The target was a DUF2508 domain-containing protein, with this sequence: MLQTPSKTTRTLLSPRIPRDNEHERYHPELEEELKECLFCLRRNAMMFDLEVDSDLIEQRIYERQALLCRYRYLLARARELGLHTILKKYQPIG

The binder was a nanobody, numbered here sequentially along its chain, and it began as: EVQLVESGGGLVQAGGSLRLSCVASGIDVRTSFLAWYRQPPGNERDWVATILGDIIEYADSVKGRFTVSRDNAKNTLYLQMNSLEPEDTATYYCWDVFDGIWGQGTLVTVSS

A model of the two together, with the target as the first chain:
């Protein structure tokens, strides 16, 4: 995954202003999504320990893969947004 | 409280082997989301390998030379490093992805 920090010139969009709070309502904080994804991965890992039925074990395997895809997606968004504090805290897998 | 303690680092000649240990407490390595990272002198930390359940992935630079394993009875994660090269010189850390906890690191120096 290559992230090119194109300086596509944010130049000029204008000075400085942080966006307003309405952007945040429509775009939930990425760190909270990462925490929730990790919570679900942890819960999934614990449920493997409790599953004895082969179909339910298979379900947990697919769930884990889906959650890992989401985790990688969220990290890719953090890279695109230049969120260095998040990237130091939530290191990639693969 | 989650704690990770790495050990096993040291000085080794190029071509040699070394096994690092990461002893965990407060978590169960069998079901944890863990990783090995390394920080060469003067550089940023680089990802080395990750383990979650039976899924293990390696950075391209170490595939075929490094192997992750664990001993569930000792609650310990291992990194077996073979065919070591001088560029493998670094402080090696284990990382608990779920809890955001690093170990203290163990220094590996590979001399030519």
């Amino acid at each position: 995954m290559l992230q090119t920090p194109s300086k596509t010139t944010r130049t000029l969009l204008s000075p400085r202003i942080p966006r307003d709070n309405e952007h945040e309502r429509y775009h939930p904080e990425l760190e909270e999504e990462l925490k929730e994804c990790l919570f679900c991965l942890r819960r999934n890992a614990m449920m493997f320990d409790l599953e004895v039925d082969s179909d339910l074990i298979e379900q947990r395997i697919y769930e884990r893969q889906a959650l890992l895809c989401r985790y990688r997606y969220l990290l890719a968004r953090a890279r695109e947004l230049g969120l260095h504090t998040i990237l130091k805290k939530y290191q990639p897998i693969g | 409280e989650v704690q990770l303690v790495e050990s096993g680092g040291g000085l080794v000649q190029a071509g040699g082997s070394l096994r690092l240990s990461c002893v965990a407490s407060g978590i169960d390595v069998r079901t944890s989301f863990l990783a090995w990272y390394r920080q060469p002198p003067g550089n940023e930390r680089d990802w080395v390998a990750t383990i979650l359940g039976d899924i293990i992935e390696y950075a391209d630079s170490v595939k075929g030379r490094f192997t992750v394993s664990r001993d569930n009875a000792k609650n310990t994660l291992y990194l077996q490093m073979n065919s070591l090269e001088p560029e493998d010189t670094a402080t090696y850390y284990c990382w608990d992805v779920f809890d955001g906890i690093w170990g203290q690191g163990t220094l590996v120096t590979v001399s030519s």

The target site had a helical part, with hydrophobic L38, L41, F48 and L68 among charged R42, D49 and R64, and a tail running from K89 to G94. At the start, the binder's R30, D54 and D99 formed salt bridges with target D49, R64 and R42, respectively. The binder's F33 and F98 supplied aromatic packing, while its Y37 and W95 met the tail.

All structures and binding effects here came from computation, not measurement. Each mutant was compared with the baseline, the best design up to that point.

## F33W, G53Y, F98Y

These swaps, placed in the starting design, shifted predicted binding unfavorably. In CDR1, W33 added target L41 to its contacts, and in CDR2, Y53 reached target A45 and M46. But in CDR3, Y98 kept only target L38, losing L41 and R42. The binder moved and its D54 salt bridge broke, suggesting that the added bulk fitted poorly.

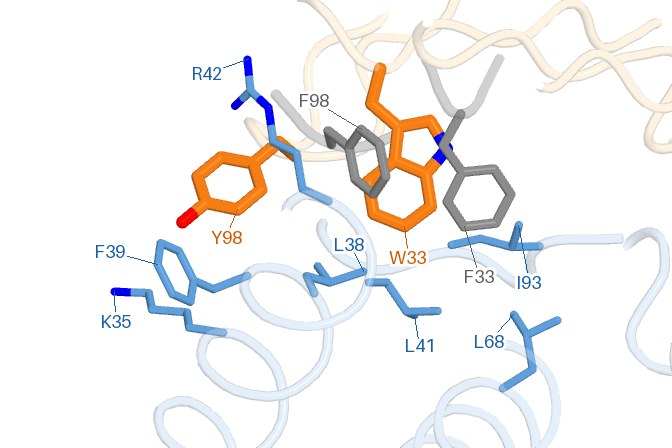
F33W and F98Y near target L38, L41, R42 and I93, with old side chains gray, new ones orange and target residues blue. These views use one predicted model apiece and draw its polar contacts as dashes; the text goes by what most predictions agree on, which may be fewer bonds.

## F33P, G53H, I55F

With this trio, predicted binding deteriorated. H53 hydrogen-bonded to target R64 and F55 reached target L68, but P33 lost the old ring's contact with target I93. The binder shifted again, and its F98 gave up target L41 and a backbone hydrogen bond to R42. New contacts apparently did not repay those losses.

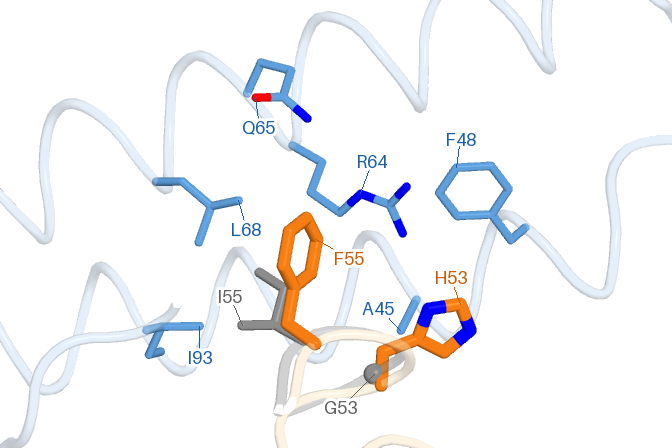
I55F and G53H near target F48, R64 and L68, with the old binder laid onto the new pose.

## L52T, G53F, D99R

Once these swaps were made, binding was expected to fall sharply. No reliable pose emerged. Binder L52 had rested against target R64, and D99 had paired with target R42. Arginine at 99 could turn that attraction into repulsion, though the other swaps may have contributed.

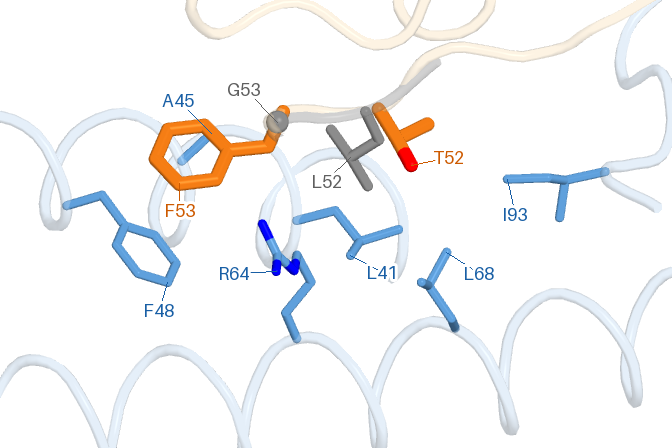
L52T and G53F near target F48 and R64, with the mutant laid onto the baseline pose.

## I55L

When I55L was modeled, the complex was stabilized, and this became the baseline. Isoleucine had pressed against target R64, whereas leucine only grazed R64, Q65 and L68. The gains lay elsewhere: binder L52 made a backbone hydrogen bond to R64, W47 met target I93, and Y37 moved its hydrogen bond from target Q91 to the P92 backbone. Moving the side chain's branch point outward perhaps let the interface settle.

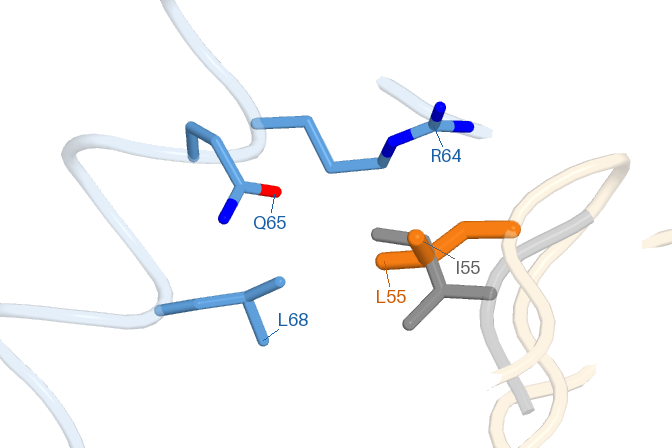
I55L beside target R64, Q65 and L68.

## L55I, V97I, D99N

Placed in the new baseline, these swaps moved predicted binding the wrong way. I97 gained contact with target P92, but N99 reduced the salt bridge with target R42 to a neutral hydrogen bond. With isoleucine back at 55, binder L52's backbone hydrogen bond also disappeared. Either loss could have mattered.

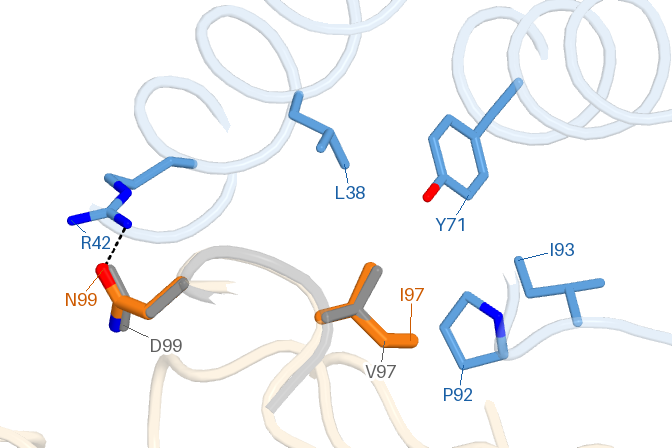
V97I and D99N near target R42 and P92, with the old binder laid onto the new pose.

## F33Y, L52W, W95I

Here predicted binding deteriorated severely, leaving no trustworthy complex. In the baseline, binder F33 lay against target L68 and I93, L52 against R64, and W95 against Y90 and Q91. Tryptophan may have crowded position 52 while isoleucine covered less of the tail, but the effects could not be separated.

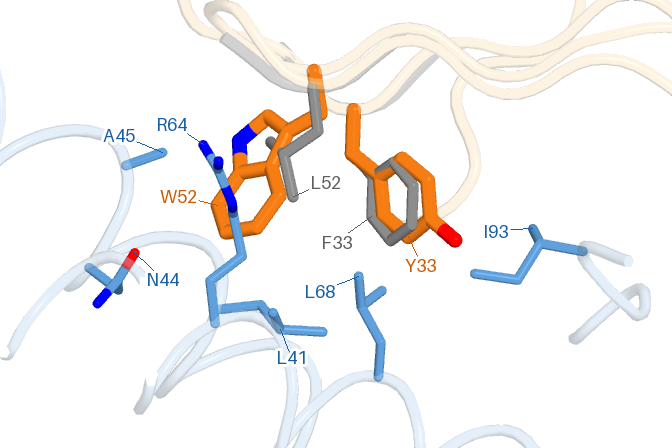
F33Y and L52W near target R64, L68 and I93, with the mutant laid onto the baseline pose.

## T31H

With T31H, binding was expected to stay about level, so the baseline stood. Threonine had only brushed target A45 and D49. Histidine leaned on M46 and D49 and hydrogen-bonded to the latter. Such a bond can bring little gain when it merely replaces bonds to water.

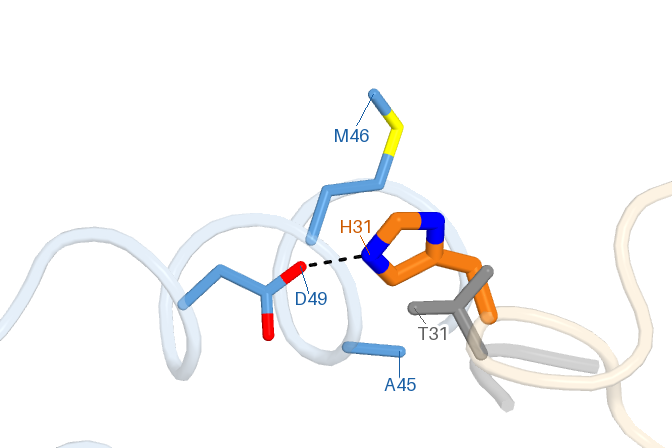
T31H beside target A45, M46 and D49.

## L55F

When L55F was modeled, the complex was essentially unaffected, and leucine stayed. The ring made fuller contact with target R64, Q65 and L68, but binder L52 lost its backbone hydrogen bond. The two effects may have canceled.

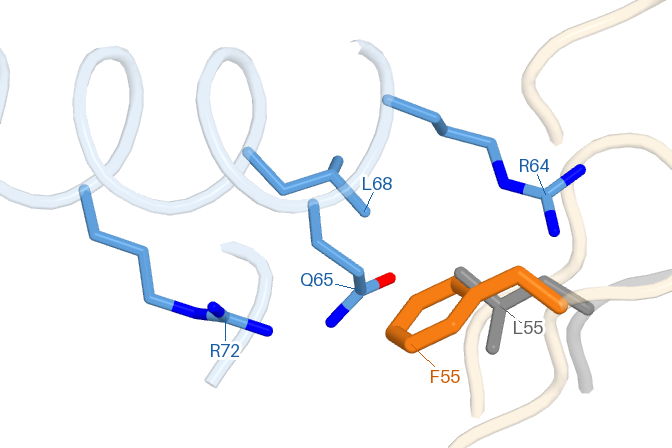
L55F beside target R64, Q65 and L68.

## L52E

L52E shifted predicted binding very unfavorably. Glutamate traded leucine's packing against target R64 for a salt bridge, and binder E57 paired with that arginine too. However, binder D54 lost its own bridge, and W47 left target I93. Acids were probably competing for one partner, in a spot better suited to a hydrophobic side chain.

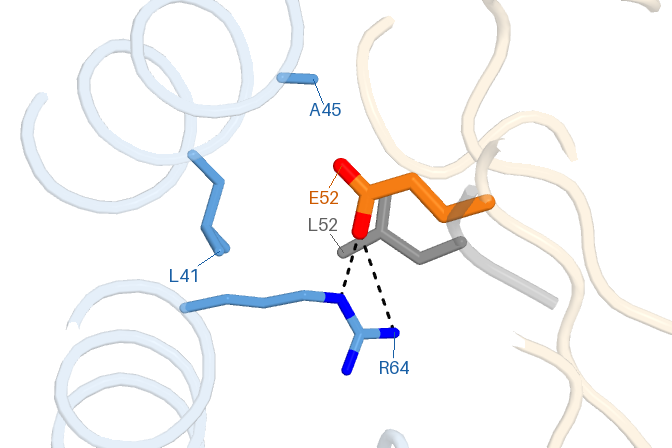
L52E near target L41, A45 and R64.

## L55V, F98Y, D99Y

For this combination, predicted binding deteriorated greatly, and no dependable pose was found. V55 shortened a lightly engaged side chain. Y98 added a hydroxyl where the binder had met target L38, L41 and R42, and Y99 removed the charge that paired with R42. Disturbing those neighboring CDR3 contacts was a plausible cause.

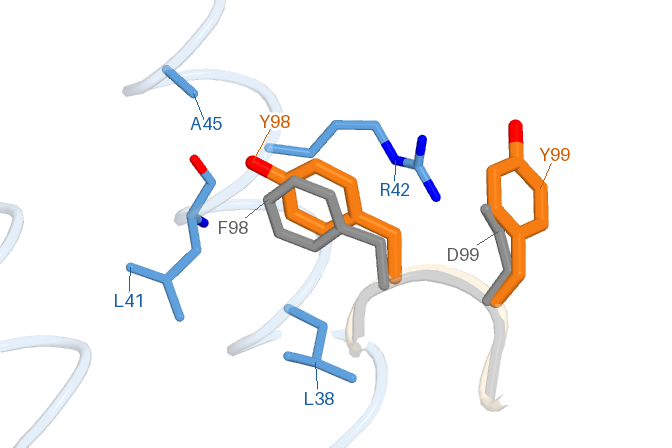
F98Y and D99Y near target L38, L41 and R42, with the mutant laid onto the baseline pose.

## F98E

With F98E alone, binding was expected to drop steeply. The binder could no longer be placed with confidence. An acid might seem a good match for target R42, but phenylalanine had also covered target L38 and L41. That patch apparently needed a nonpolar ring more than another charge.

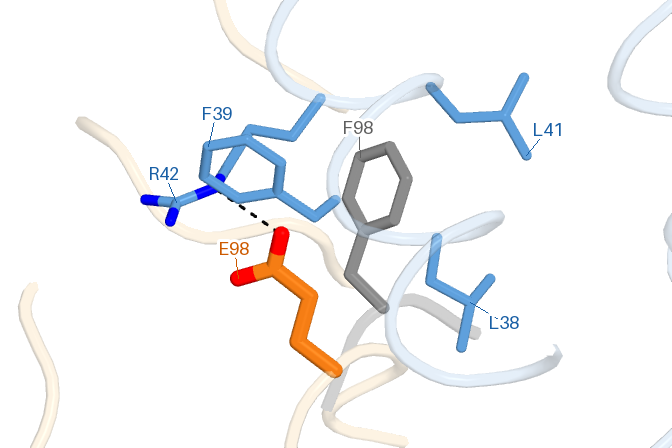
F98E near target L38, L41 and R42.

## T50P

When T50P was modeled, the complex was destabilized. Both threonine and proline only skimmed target I93, so the contacts did not explain it. Proline, lacking a backbone NH, may have disturbed the strand leading into CDR2.

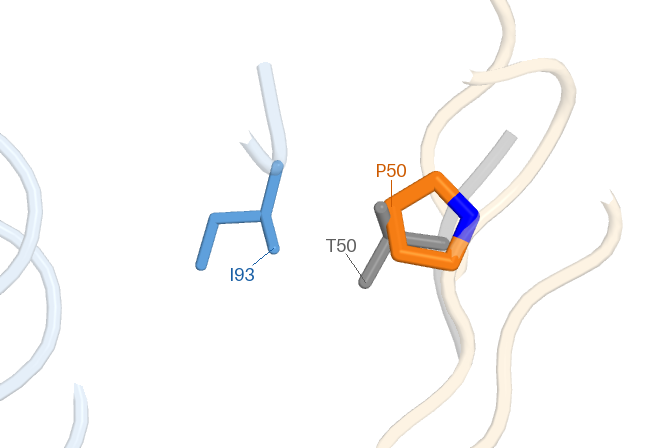
T50P beside target I93.

## F33V, V97R, D99N

These swaps pushed predicted binding far below the baseline, with no credible pose. V33 removed the ring that had met target L68 and I93, and N99 removed the charge facing target R42. R97 put a long cation where valine had lain near target L38, Y71 and I93. Any of these could have been costly.

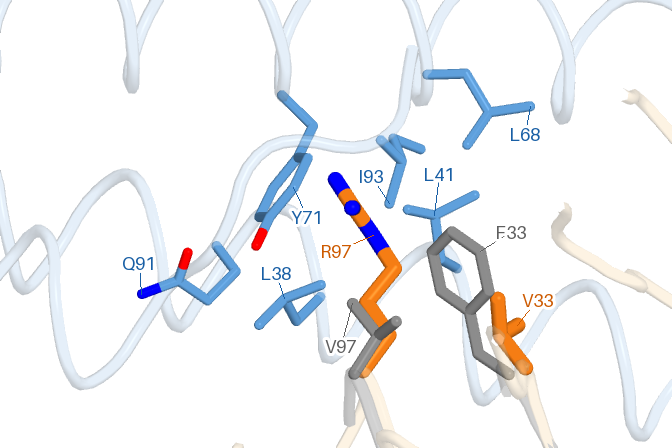
V97R and F33V near target L38, L68, Y71 and I93, with the mutant laid onto the baseline pose.

## G53S

With G53S, predicted binding improved, and the swap joined I55L in the baseline. Glycine had made no lasting contact, whereas serine settled against target F48. Binder D54 also reached F48, R30 drew closer to target D49, and V97 met target I93, although L52's backbone hydrogen bond was lost. Serine seemed to fill a small gap. Larger rings here had fared worse, though always alongside other swaps.

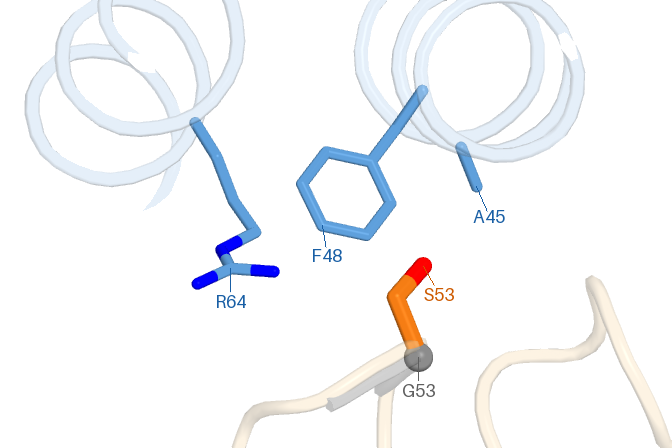
G53S near target A45, F48 and R64.

## T31R, L55V, V97Q

Once these swaps were included, binding was expected to decrease markedly. R31 formed a salt bridge with target D49 but came close to the like charge of target R64, and binder R30 lost its own bridge. The binder shifted, with V55 meeting target I93 and Q97 hydrogen-bonding to the target K89 backbone. Repulsion and displacement probably outweighed the new bonds.

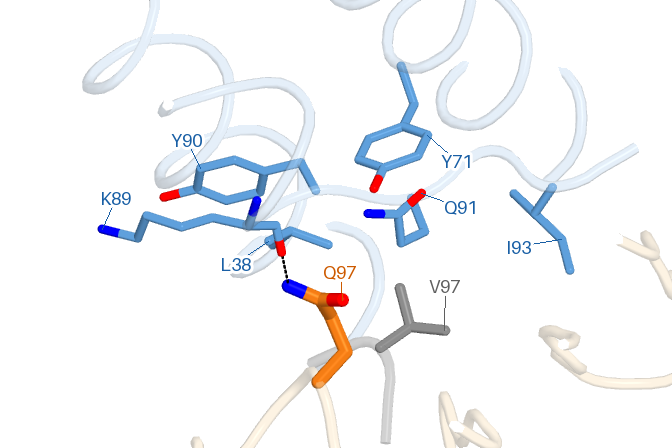
V97Q near target L38, K89 and I93.

## T31A, L52I, D54Q

When this set was modeled, the complex was strongly destabilized. A31 traded target D49 for M46, and I52 kept target R64 while adding L41. Q54, however, only grazed target F48 and R64, losing aspartate's packing and salt bridge. That was the likeliest cause, though it was not tested alone.

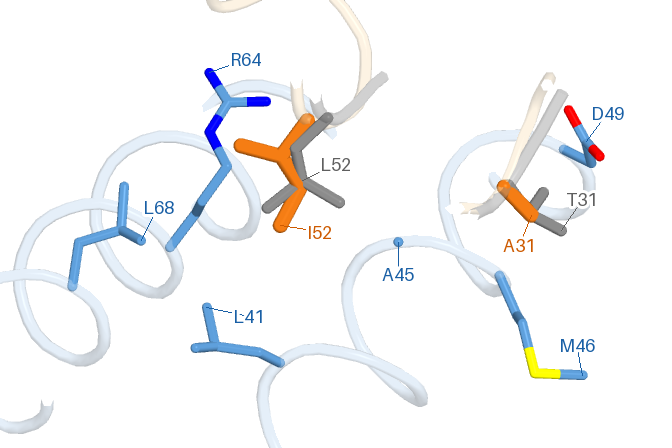
L52I and T31A near target L41, M46, D49 and R64.

## V97G

V97G, placed in the baseline, lowered predicted binding. Valine had packed against target I93, while glycine made only glancing contact with L38 and Y90. Binder F33 moved from target L68 to L38, and Y37 gained Q91, but this rearrangement apparently did not replace the lost hydrophobic contact.

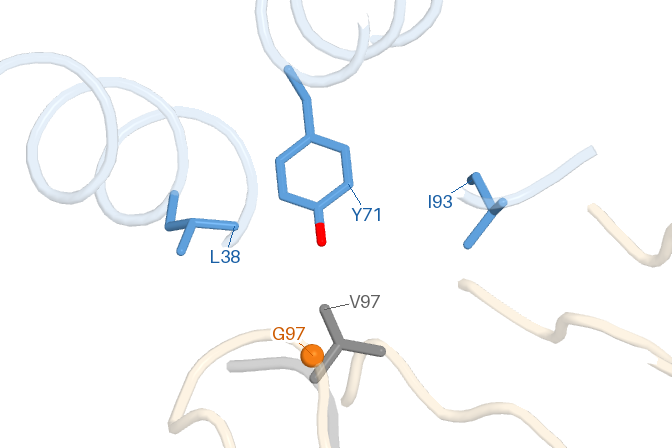
V97G near target L38, Y71 and I93.

## I56T, V97G, G100Q

With these swaps together, predicted binding improved, and all three were kept. Binder position 56 made no steady contact before or after, and G97 again gave up target I93. Q100 lay against target K89 and Y90, where glycine had offered nothing, and binder W95 gained Y90. Since V97G alone had hurt, the benefit presumably depended on its companions. Q100 was the visible candidate, but an indirect role for T56 remained possible.

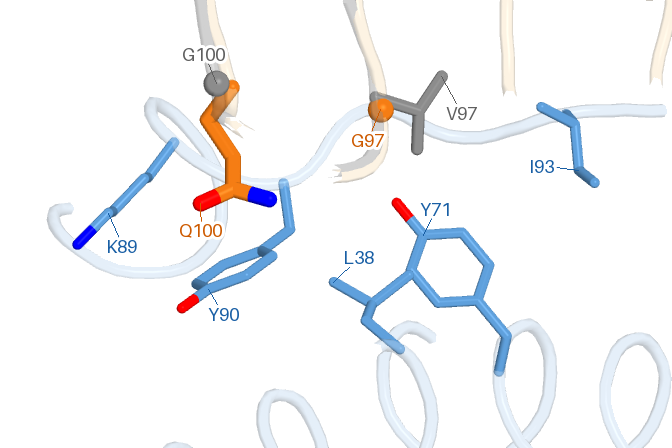
G100Q and V97G near target L38, K89, Y90 and I93.

## What the predictions favored

That mutant was the best overall, with a confidently modeled interface and predicted binding far better than at the start. It carried G53S, I55L, I56T, V97G and G100Q: EVQLVESGGGLVQAGGSLRLSCVASGIDVRTSFLAWYRQPPGNERDWVATILSDLTEYADSVKGRFTVSRDNAKNTLYLQMNSLEPEDTATYYCWDGFDQIWGQGTLVTVSS

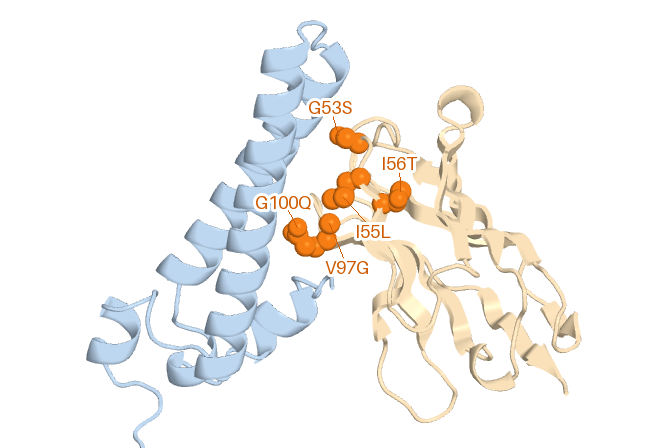
The final complex, with the target pale blue, the binder pale orange and side chains that differ from the start as orange spheres.

On the helices, the predictions favored phenylalanine at binder position 98 over target L38 and L41, and leucine at 52 against target R64. They favored keeping binder D54 and D99 opposite target R64 and R42, although those acids were only changed alongside other residues. A small serine at 53 suited target F48. Position 55 preferred leucine to isoleucine and tolerated phenylalanine, while 31 tolerated histidine.

Along the target's tail, the favored design used the binder's aromatic F33, Y37, W47, W95 and W102, with the long, neutral Q100 beside target K89 and Y90.

The predictions argued against acids at binder positions 52 and 98, proline at 50, and glycine at 97 on its own. More tentatively, they discouraged large rings at 53 and arginine close to the target's arginines. A new salt bridge was a poor trade when it displaced an existing one.